# Fitting a nanobody to a DUF6275 protein

A surface that mixes oily and charged side chains poses an awkward chemical problem. Covering the oily ones releases water, which favors binding, but covering the charged ones costs energy unless they find new partners. Our target, a DUF6275 family protein from Levilactobacillus, offers such a mixture, spread across helix, strands and loops.

The target sequence: MDSENFINLCRQNLVDLCNRKMDSIGGKADFKGSDFYVVWSSKTLQNNKAMMSTDVVAGLYFELTYSGDTKSMYVDVYERRENVCFKE

The starting binder, a nanobody: QVQLVETGGGLVQAGGSLRLSCATSGFTFSMQTMGWYRQAPGKERELVASINTRGNTNYADSVKGRFTISRDNAKNTISLEMNSLKPDDTAVYYCNILRFFGEPADNWGQGTQVTVSS

Backbone model:
Amino acid sequence: MDSENFINLCRQNLVDLCNRKMDSIGGKADFKGSDFYVVWSSKTLQNNKAMMSTDVVAGLYFELTYSGDTKSMYVDVYERRENVCFKE
Amino acid sequence: QVQLVETGGGLVQAGGSLRLSCATSGFTFSMQTMGWYRQAPGKERELVASINTRGNTNYADSVKGRFTISRDNAKNTISLEMNSLKPDDTAVYYCNILRFFGEPADNWGQGTQVTVSS
Repeated sequence: MDSENFINLCRQNLVDLCNRKMDSIGGKADFKGSDFYVVWSSKTLQNNKAMMSTDVVAGLYFELTYSGDTKSMYVDVYERRENVCFKE
Repeated sequence: QVQLVETGGGLVQAGGSLRLSCATSGFTFSMQTMGWYRQAPGKERELVASINTRGNTNYADSVKGRFTISRDNAKNTISLEMNSLKPDDTAVYYCNILRFFGEPADNWGQGTQVTVSS
């Protein structure tokens, strides 16, 4: 997929995924596509991958993989489990 | 470490009002969706109100129109204004983070008891 079109699809899928999730847990479903930013992206032939995050809530990361052969988007969702501080 | 301290509970007659407060520390408060939960005797803890980082709110059907959640990012606090209280609102009330993958942060405060008499 074209890289710009891929990122636009990623934002659309993340809006849908995150807002459905917020509804299911009793949160407010008000994520927008502009809330998500690219950490990195890559393209190999018909396949695209990106890591995306958001500034709306701390500790969320999304790994999105597009398969051109099946025209499918897969989303792995990561939430920070620990935050540890080491002081000097 | 995450710390959560609930205050403002008490005994009140049905139809009365209370305002709960939650002081928080040990995390980036402005970047977290927050919730008020309650647990009645013999029941599971339930989310009754939430407020996201933009200040937008959601409520359980049983409290809509009667309860108002608010946040103060400068003071790292959330509040729950409870009006038109019913005996069914009797519970221990807790605040916590509302996490994307389900349950709140691992530790809870002591909670604050709300008792509504008829």

Residues are numbered sequentially along each chain, with no antibody numbering scheme. In each trial, a script makes swaps in the parent sequence, meaning the best binder so far, within the nanobody's three binding loops (CDR1, CDR2 and CDR3). All structures and binding effects here are predicted by computation, and none is measured.

## CDR3 against the helix and strand

Trial 1 combines Leu98Thr and Phe101Leu. The binder's Leu98 grazes target Ile25, while its Phe101 rests on target Val77 and makes a backbone hydrogen bond to target Glu79. The swaps likely make a much looser binder than the parent sequence, according to the prediction. The variant has no reliable pose on the target. Both swaps remove nonpolar surface, which may leave the loop too little to anchor it.

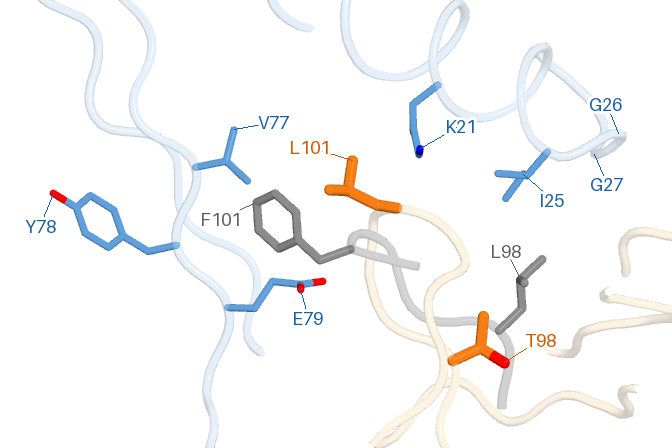
Phe101Leu and Leu98Thr, with old side chains in gray, new ones in orange, and target residues including Ile25, Val77 and Glu79 in blue. The close-ups each come from a single predicted structure, whose polar contacts are dashed; the discussion ignores those that don't recur across predictions.

Trial 2 pairs Leu98Gln, beside target Ile25, with Phe100Asp. The binder's Phe100 lies against target Lys21, Met22 and Leu60, and its backbone bonds to target Glu79. Per the model, the pair probably impairs recognition severely. No convincing complex emerges. Placing a carboxylate among largely nonpolar contacts is a plausible cost, though the polar glutamine could contribute too.

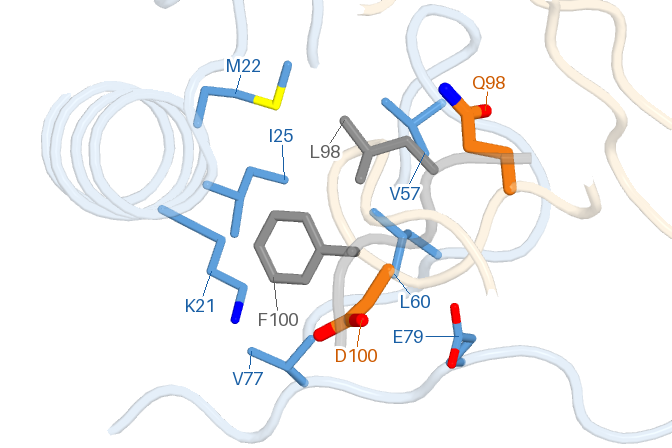
Phe100Asp and Leu98Gln beside target Lys21, Met22, Ile25 and Leu60.

## CDR2 and the neighboring loops

Trial 3 makes Thr53Val and Leu98Ile. The binder's Thr53 has no lasting contact, and its Leu98 only brushes target Ile25. These swaps are predicted to weaken binding greatly. The nanobody's placement becomes uncertain, and the sparse original contacts do not explain so large an effect.

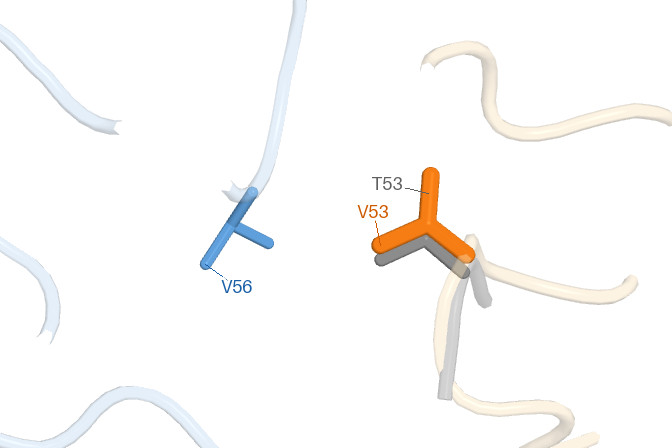
Thr53Val shown with target Val56.

Trial 4 tests Asn56Gln and Asn58His. Of these binder asparagines, the first has no steady partner and the second just reaches target Lys28. The expected result is a looser binder than the parent sequence. No dependable pose is found. Both replacements are larger and may fit the loop less well.

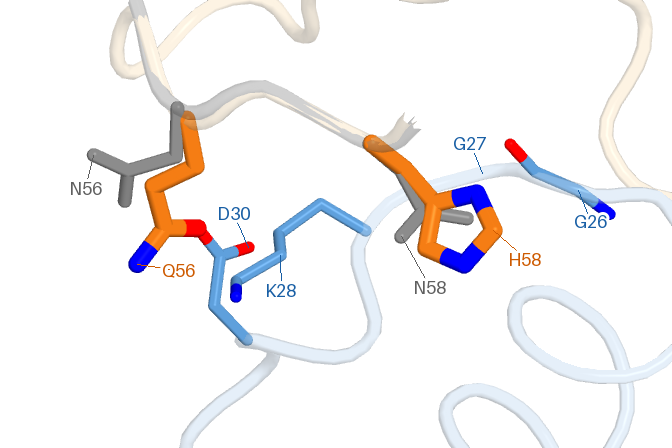
Asn58His and Asn56Gln, overlaid on the parent's pose, near target Gly26, Gly27, Lys28 and Asp30.

Trial 5 joins Arg54Lys to Arg99Gly. The binder's Arg54 makes no consistent contact, whereas its Arg99 lies along target Glu79, forms a salt bridge with it and hydrogen-bonds to the backbone of target Arg80. The model suggests sharply impaired recognition. It cannot place the variant with confidence. Glycine removes the side chain behind those interactions and adds flexibility, either of which could matter.

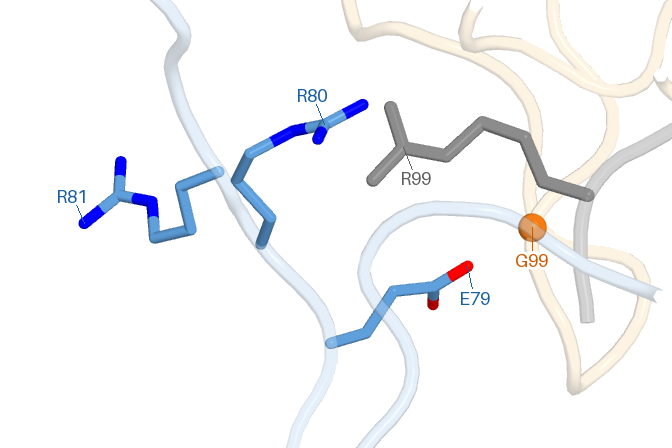
Arg99Gly beside target Glu79, Arg80 and Arg81.

Trial 6 introduces Ser50Lys and Asn58Ser. The binder's Ser50 has no regular partner, and its Asn58 skims target Lys28. Computed binding weakens greatly. With no settled pose, the cause is unclear, though a long, charged lysine may be hard to fit where serine sits.

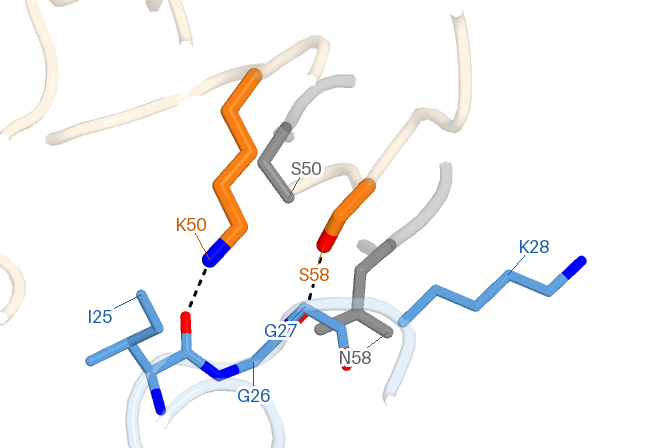
Asn58Ser and Ser50Lys with target Ile25, Gly26, Gly27 and Lys28.

Trial 7 makes Met31Tyr in CDR1 along with Asn58Gln. The old residues lightly touch target Ala58 and Lys28, respectively. The prediction is for a far looser binder. Its position on the target is unresolved, and such faint starting contacts offer no explanation.

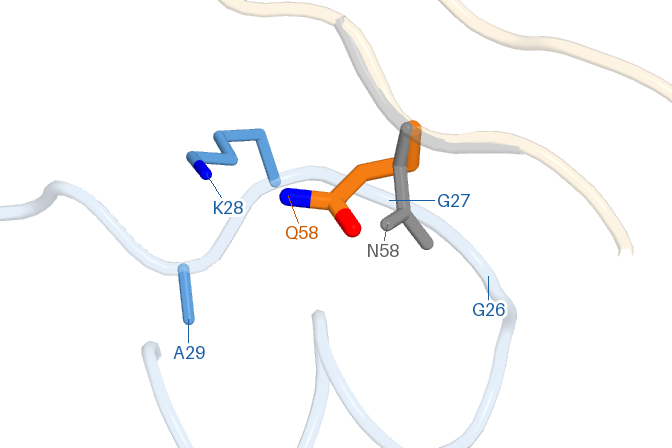
Asn58Gln, overlaid on the parent's pose, near target Gly26, Gly27, Lys28 and Ala29.

## CDR3 around the target's Glu79

Trial 8 combines Arg54Lys and Phe101Leu. The binder's Arg54 has no stable contact, while its Phe101 meets target Val77 and Glu79. According to the model, recognition probably suffers badly. No trustworthy pose results. Since lysine preserves the charge at position 54, the missing aromatic ring is the more natural suspect, but neither swap is tested alone.

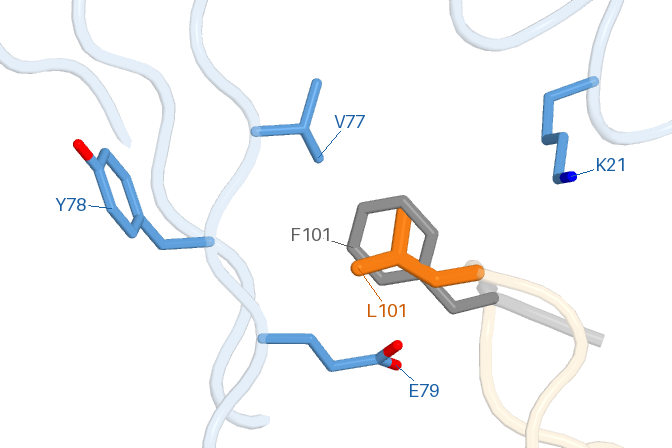
Phe101Leu with target Lys21, Val77, Tyr78 and Glu79.

Trial 9 tests Thr33Ser and Arg99Leu. The binder's Thr33 lacks a steady partner, and its Arg99 engages target Glu79 and Arg80. The swaps are expected to weaken binding substantially. The complex is again poorly defined. Leucine, like glycine, cannot supply arginine's charge or side-chain hydrogen bonds, which may link this result to trial 5.

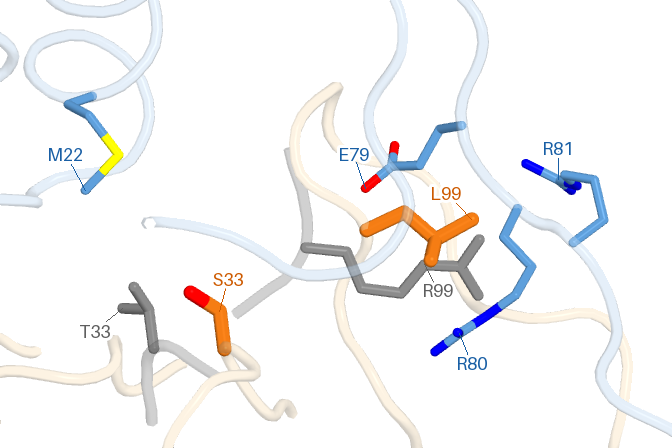
Arg99Leu and Thr33Ser with target Met22, Glu79, Arg80 and Arg81.

Trial 10, still working from the starting design, makes Asn52Ser and Phe100Leu. The binder's Asn52 has no persistent contact, and its Phe100 sits against target Lys21, Met22 and Leu60. The pair is predicted to make a much tighter binder than the parent sequence.

The new Leu100 keeps those neighbors and the backbone bond to target Glu79, and adds target Cys18 and Phe31. The new Ser52 grazes target Asp55 and Val56. Elsewhere, binder Leu47 gains a backbone-to-backbone hydrogen bond with target Ile25, binder Asn58 bonds to the backbone of target Lys28, and binder Leu98 settles on target Val57. Leucine may fit this nonpolar patch better than a broad, flat ring does, letting the whole nanobody sit closer, although the serine may share the credit. Both swaps enter the parent sequence.

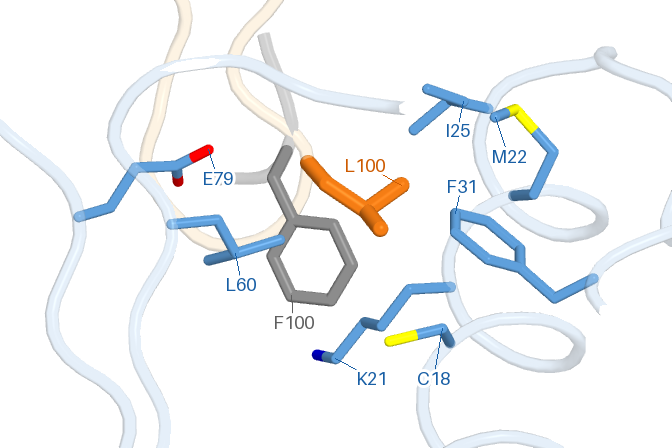
Phe100Leu among target Cys18, Lys21, Met22, Phe31 and Leu60.

## The core and its flanking loops

Trial 11 pairs Asn58Tyr with Gly102His. The binder's Asn58 now touches target Met22 and Lys28, hydrogen-bonding to that lysine's backbone and to target Asp30. Binder Gly102 makes a backbone bond to target Glu79. Per the model, the swaps probably impair recognition greatly. The tyrosine keeps the bond to target Lys28 and meets target Ala29, but loses the other contacts. The histidine keeps its backbone bond and adds packing and a hydrogen bond with target Glu79. Those additions may not repay the lost asparagine contacts or the loss of glycine's backbone freedom.

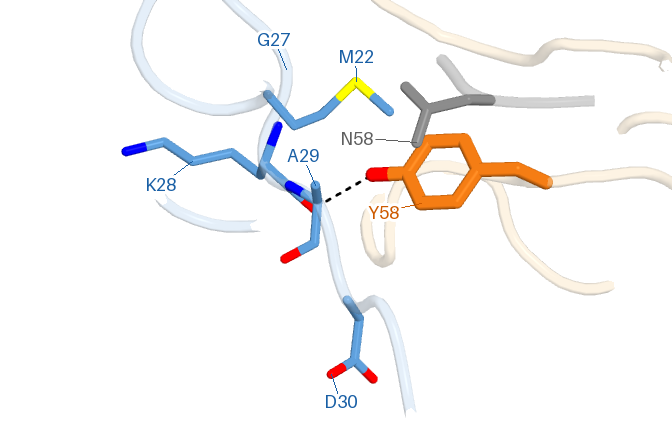
Asn58Tyr beside target Met22, Lys28, Ala29 and Asp30.

Trial 12 makes Thr33Asp and Phe101Leu. Binder Thr33 now leans on target Val57 and bonds to the backbone of target Ala58. Binder Phe101 nestles among target Leu17, Cys18, Lys21, Leu60, Phe62 and Val77. Predicted binding weakens sharply. No clear pose survives. Every variant carrying Phe101Leu has fared poorly, suggesting that this space needs the ring, though a new charge beside target Val57 could also hurt.

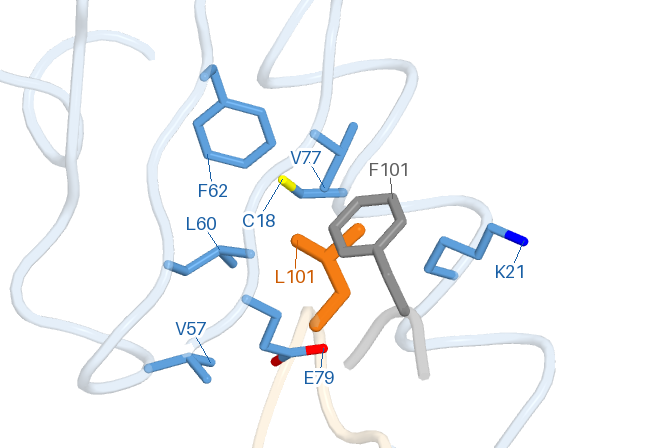
Phe101Leu, overlaid on the parent's pose, among target Cys18, Lys21, Leu60, Phe62 and Val77.

## The Arg80 edge and the helix face of the target

Trial 13 introduces Gln32Glu and Thr53Asp. Binder Gln32 hydrogen-bonds to target Arg80, and binder Thr53 brushes target Ala58. The computed result is a tighter binder than the parent sequence. The glutamate forms a salt bridge with target Arg80, while the aspartate still only grazes target Ala58, and binder Thr33 loses its packing against target Val57. The new charge pair is the likeliest explanation, though it is not isolated. Both swaps are carried forward.

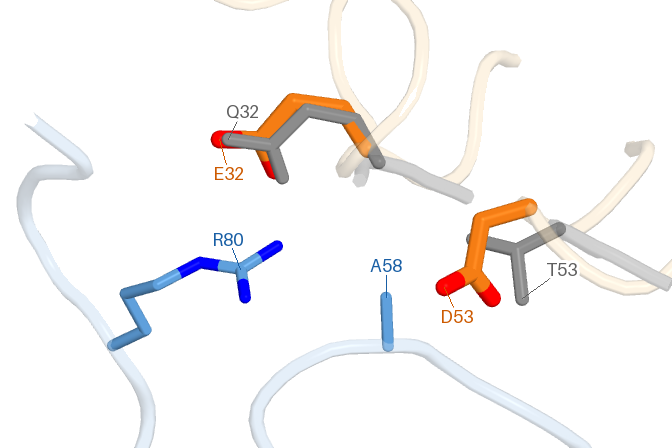
Gln32Glu and Thr53Asp with target Arg80 and Ala58.

Trial 14 combines Tyr59Arg and Leu100Phe. Binder Tyr59 just reaches target Lys28, while binder Leu100 contacts target Cys18, Lys21, Met22, Phe31 and Leu60. The model indicates that recognition is probably much poorer. The variant has no secure placement. The restored ring may fit badly, and arginine may be repelled by the target's nearby lysine.

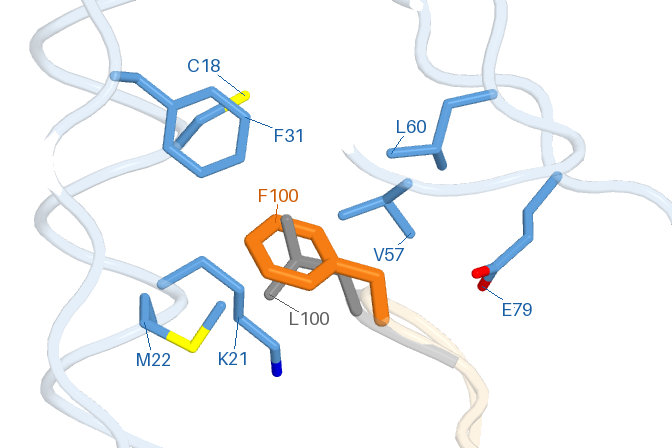
Leu100Phe among target Cys18, Lys21, Met22, Phe31 and Leu60.

Trial 15 tests Met31Gln and Glu32Tyr. Binder Met31 rests on target Asn83 and makes a backbone bond to target Arg80, the salt-bridge partner of binder Glu32. These swaps are predicted to strengthen binding. Glutamine keeps methionine's contacts. Tyrosine gives up the salt bridge but lies against target Arg80 and Asn83 and hydrogen-bonds to the latter's backbone. A close approach between the like charges of binder Lys64 and target Lys28 also disappears. Packing plus a hydrogen bond may be worth more here than a charge pair, for which water competes. Both swaps join the parent sequence.

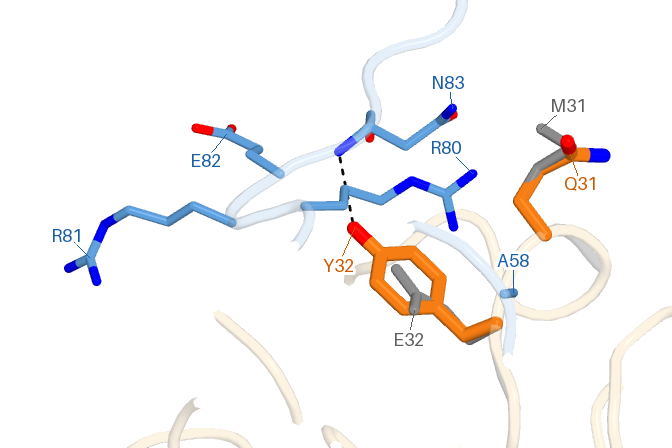
Glu32Tyr and Met31Gln with target Ala58, Arg80, Arg81, Glu82 and Asn83.

Trial 16 pairs Asn56Lys with Leu100Phe. Binder Asn56 sits against target Val56, and binder Leu100 occupies the patch around target Cys18, Met22 and Phe31. The swaps are expected to make a far looser binder. Yet the lysine keeps its neighbor and adds a salt bridge to target Asp35, while the phenylalanine adds target Ile25 and Val57. The losses lie elsewhere: binder Leu98 leaves target Val57, and binder Phe101 leaves target Cys18. The larger ring may gain its contacts by displacing its neighbors, though the lysine's role is unresolved.

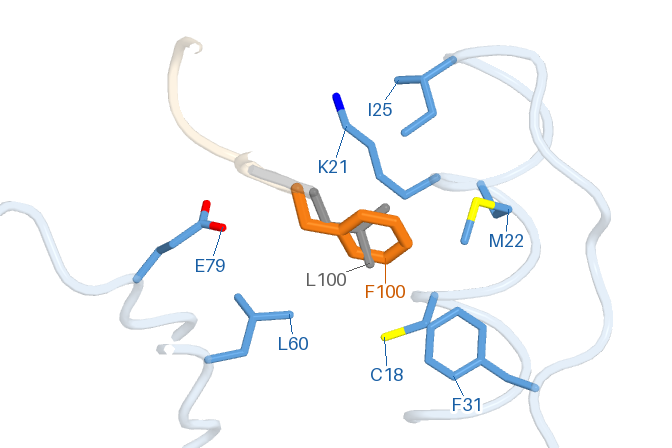
Leu100Phe with target Cys18, Lys21, Met22, Ile25, Phe31 and Leu60.

## The whole interface

The best design overall comes from trial 15. It carries Met31Gln, Gln32Tyr, Asn52Ser, Thr53Asp and Phe100Leu, and is predicted to bind much more tightly than the start.

Its sequence: QVQLVETGGGLVQAGGSLRLSCATSGFTFSQYTMGWYRQAPGKERELVASISDRGNTNYADSVKGRFTISRDNAKNTISLEMNSLKPDDTAVYYCNILRLFGEPADNWGQGTQVTVSS

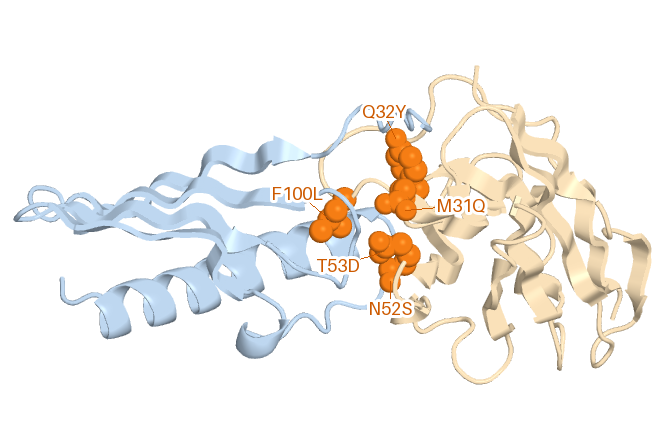
The final complex, with the target in pale blue, the binder in pale orange and side chains that differ from the start as orange spheres.

The predictions favor a binder anchored by CDR3, with nonpolar side chains of the proper size: leucine at 98 against target Val57, leucine at 100 against the helix, and phenylalanine at 101 between helix and strands. Backbone groups at binder positions 100 to 102 give target Glu79 its hydrogen-bond partners, while arginine at 99 reaches the backbone of target Arg80 and Arg81.

Around that core, they favor glutamine at 31 and tyrosine at 32 facing target Arg80 and Asn83, and compact polar residues that bond to the target's backbone, namely threonine at 33 and asparagine at 58. The binder's framework also contributes, with Leu47 against target Ile25 and Asp61 paired with target Lys28.

The predictions disfavor phenylalanine or aspartate at binder position 100, leucine at 101, and the replacements tried at 33, 56, 58, 98 and 99. Because the swaps all come in pairs, each single-position preference is an inference. Together they suggest judging a new side chain by whether its neighbors stay seated, as well as by what it touches itself.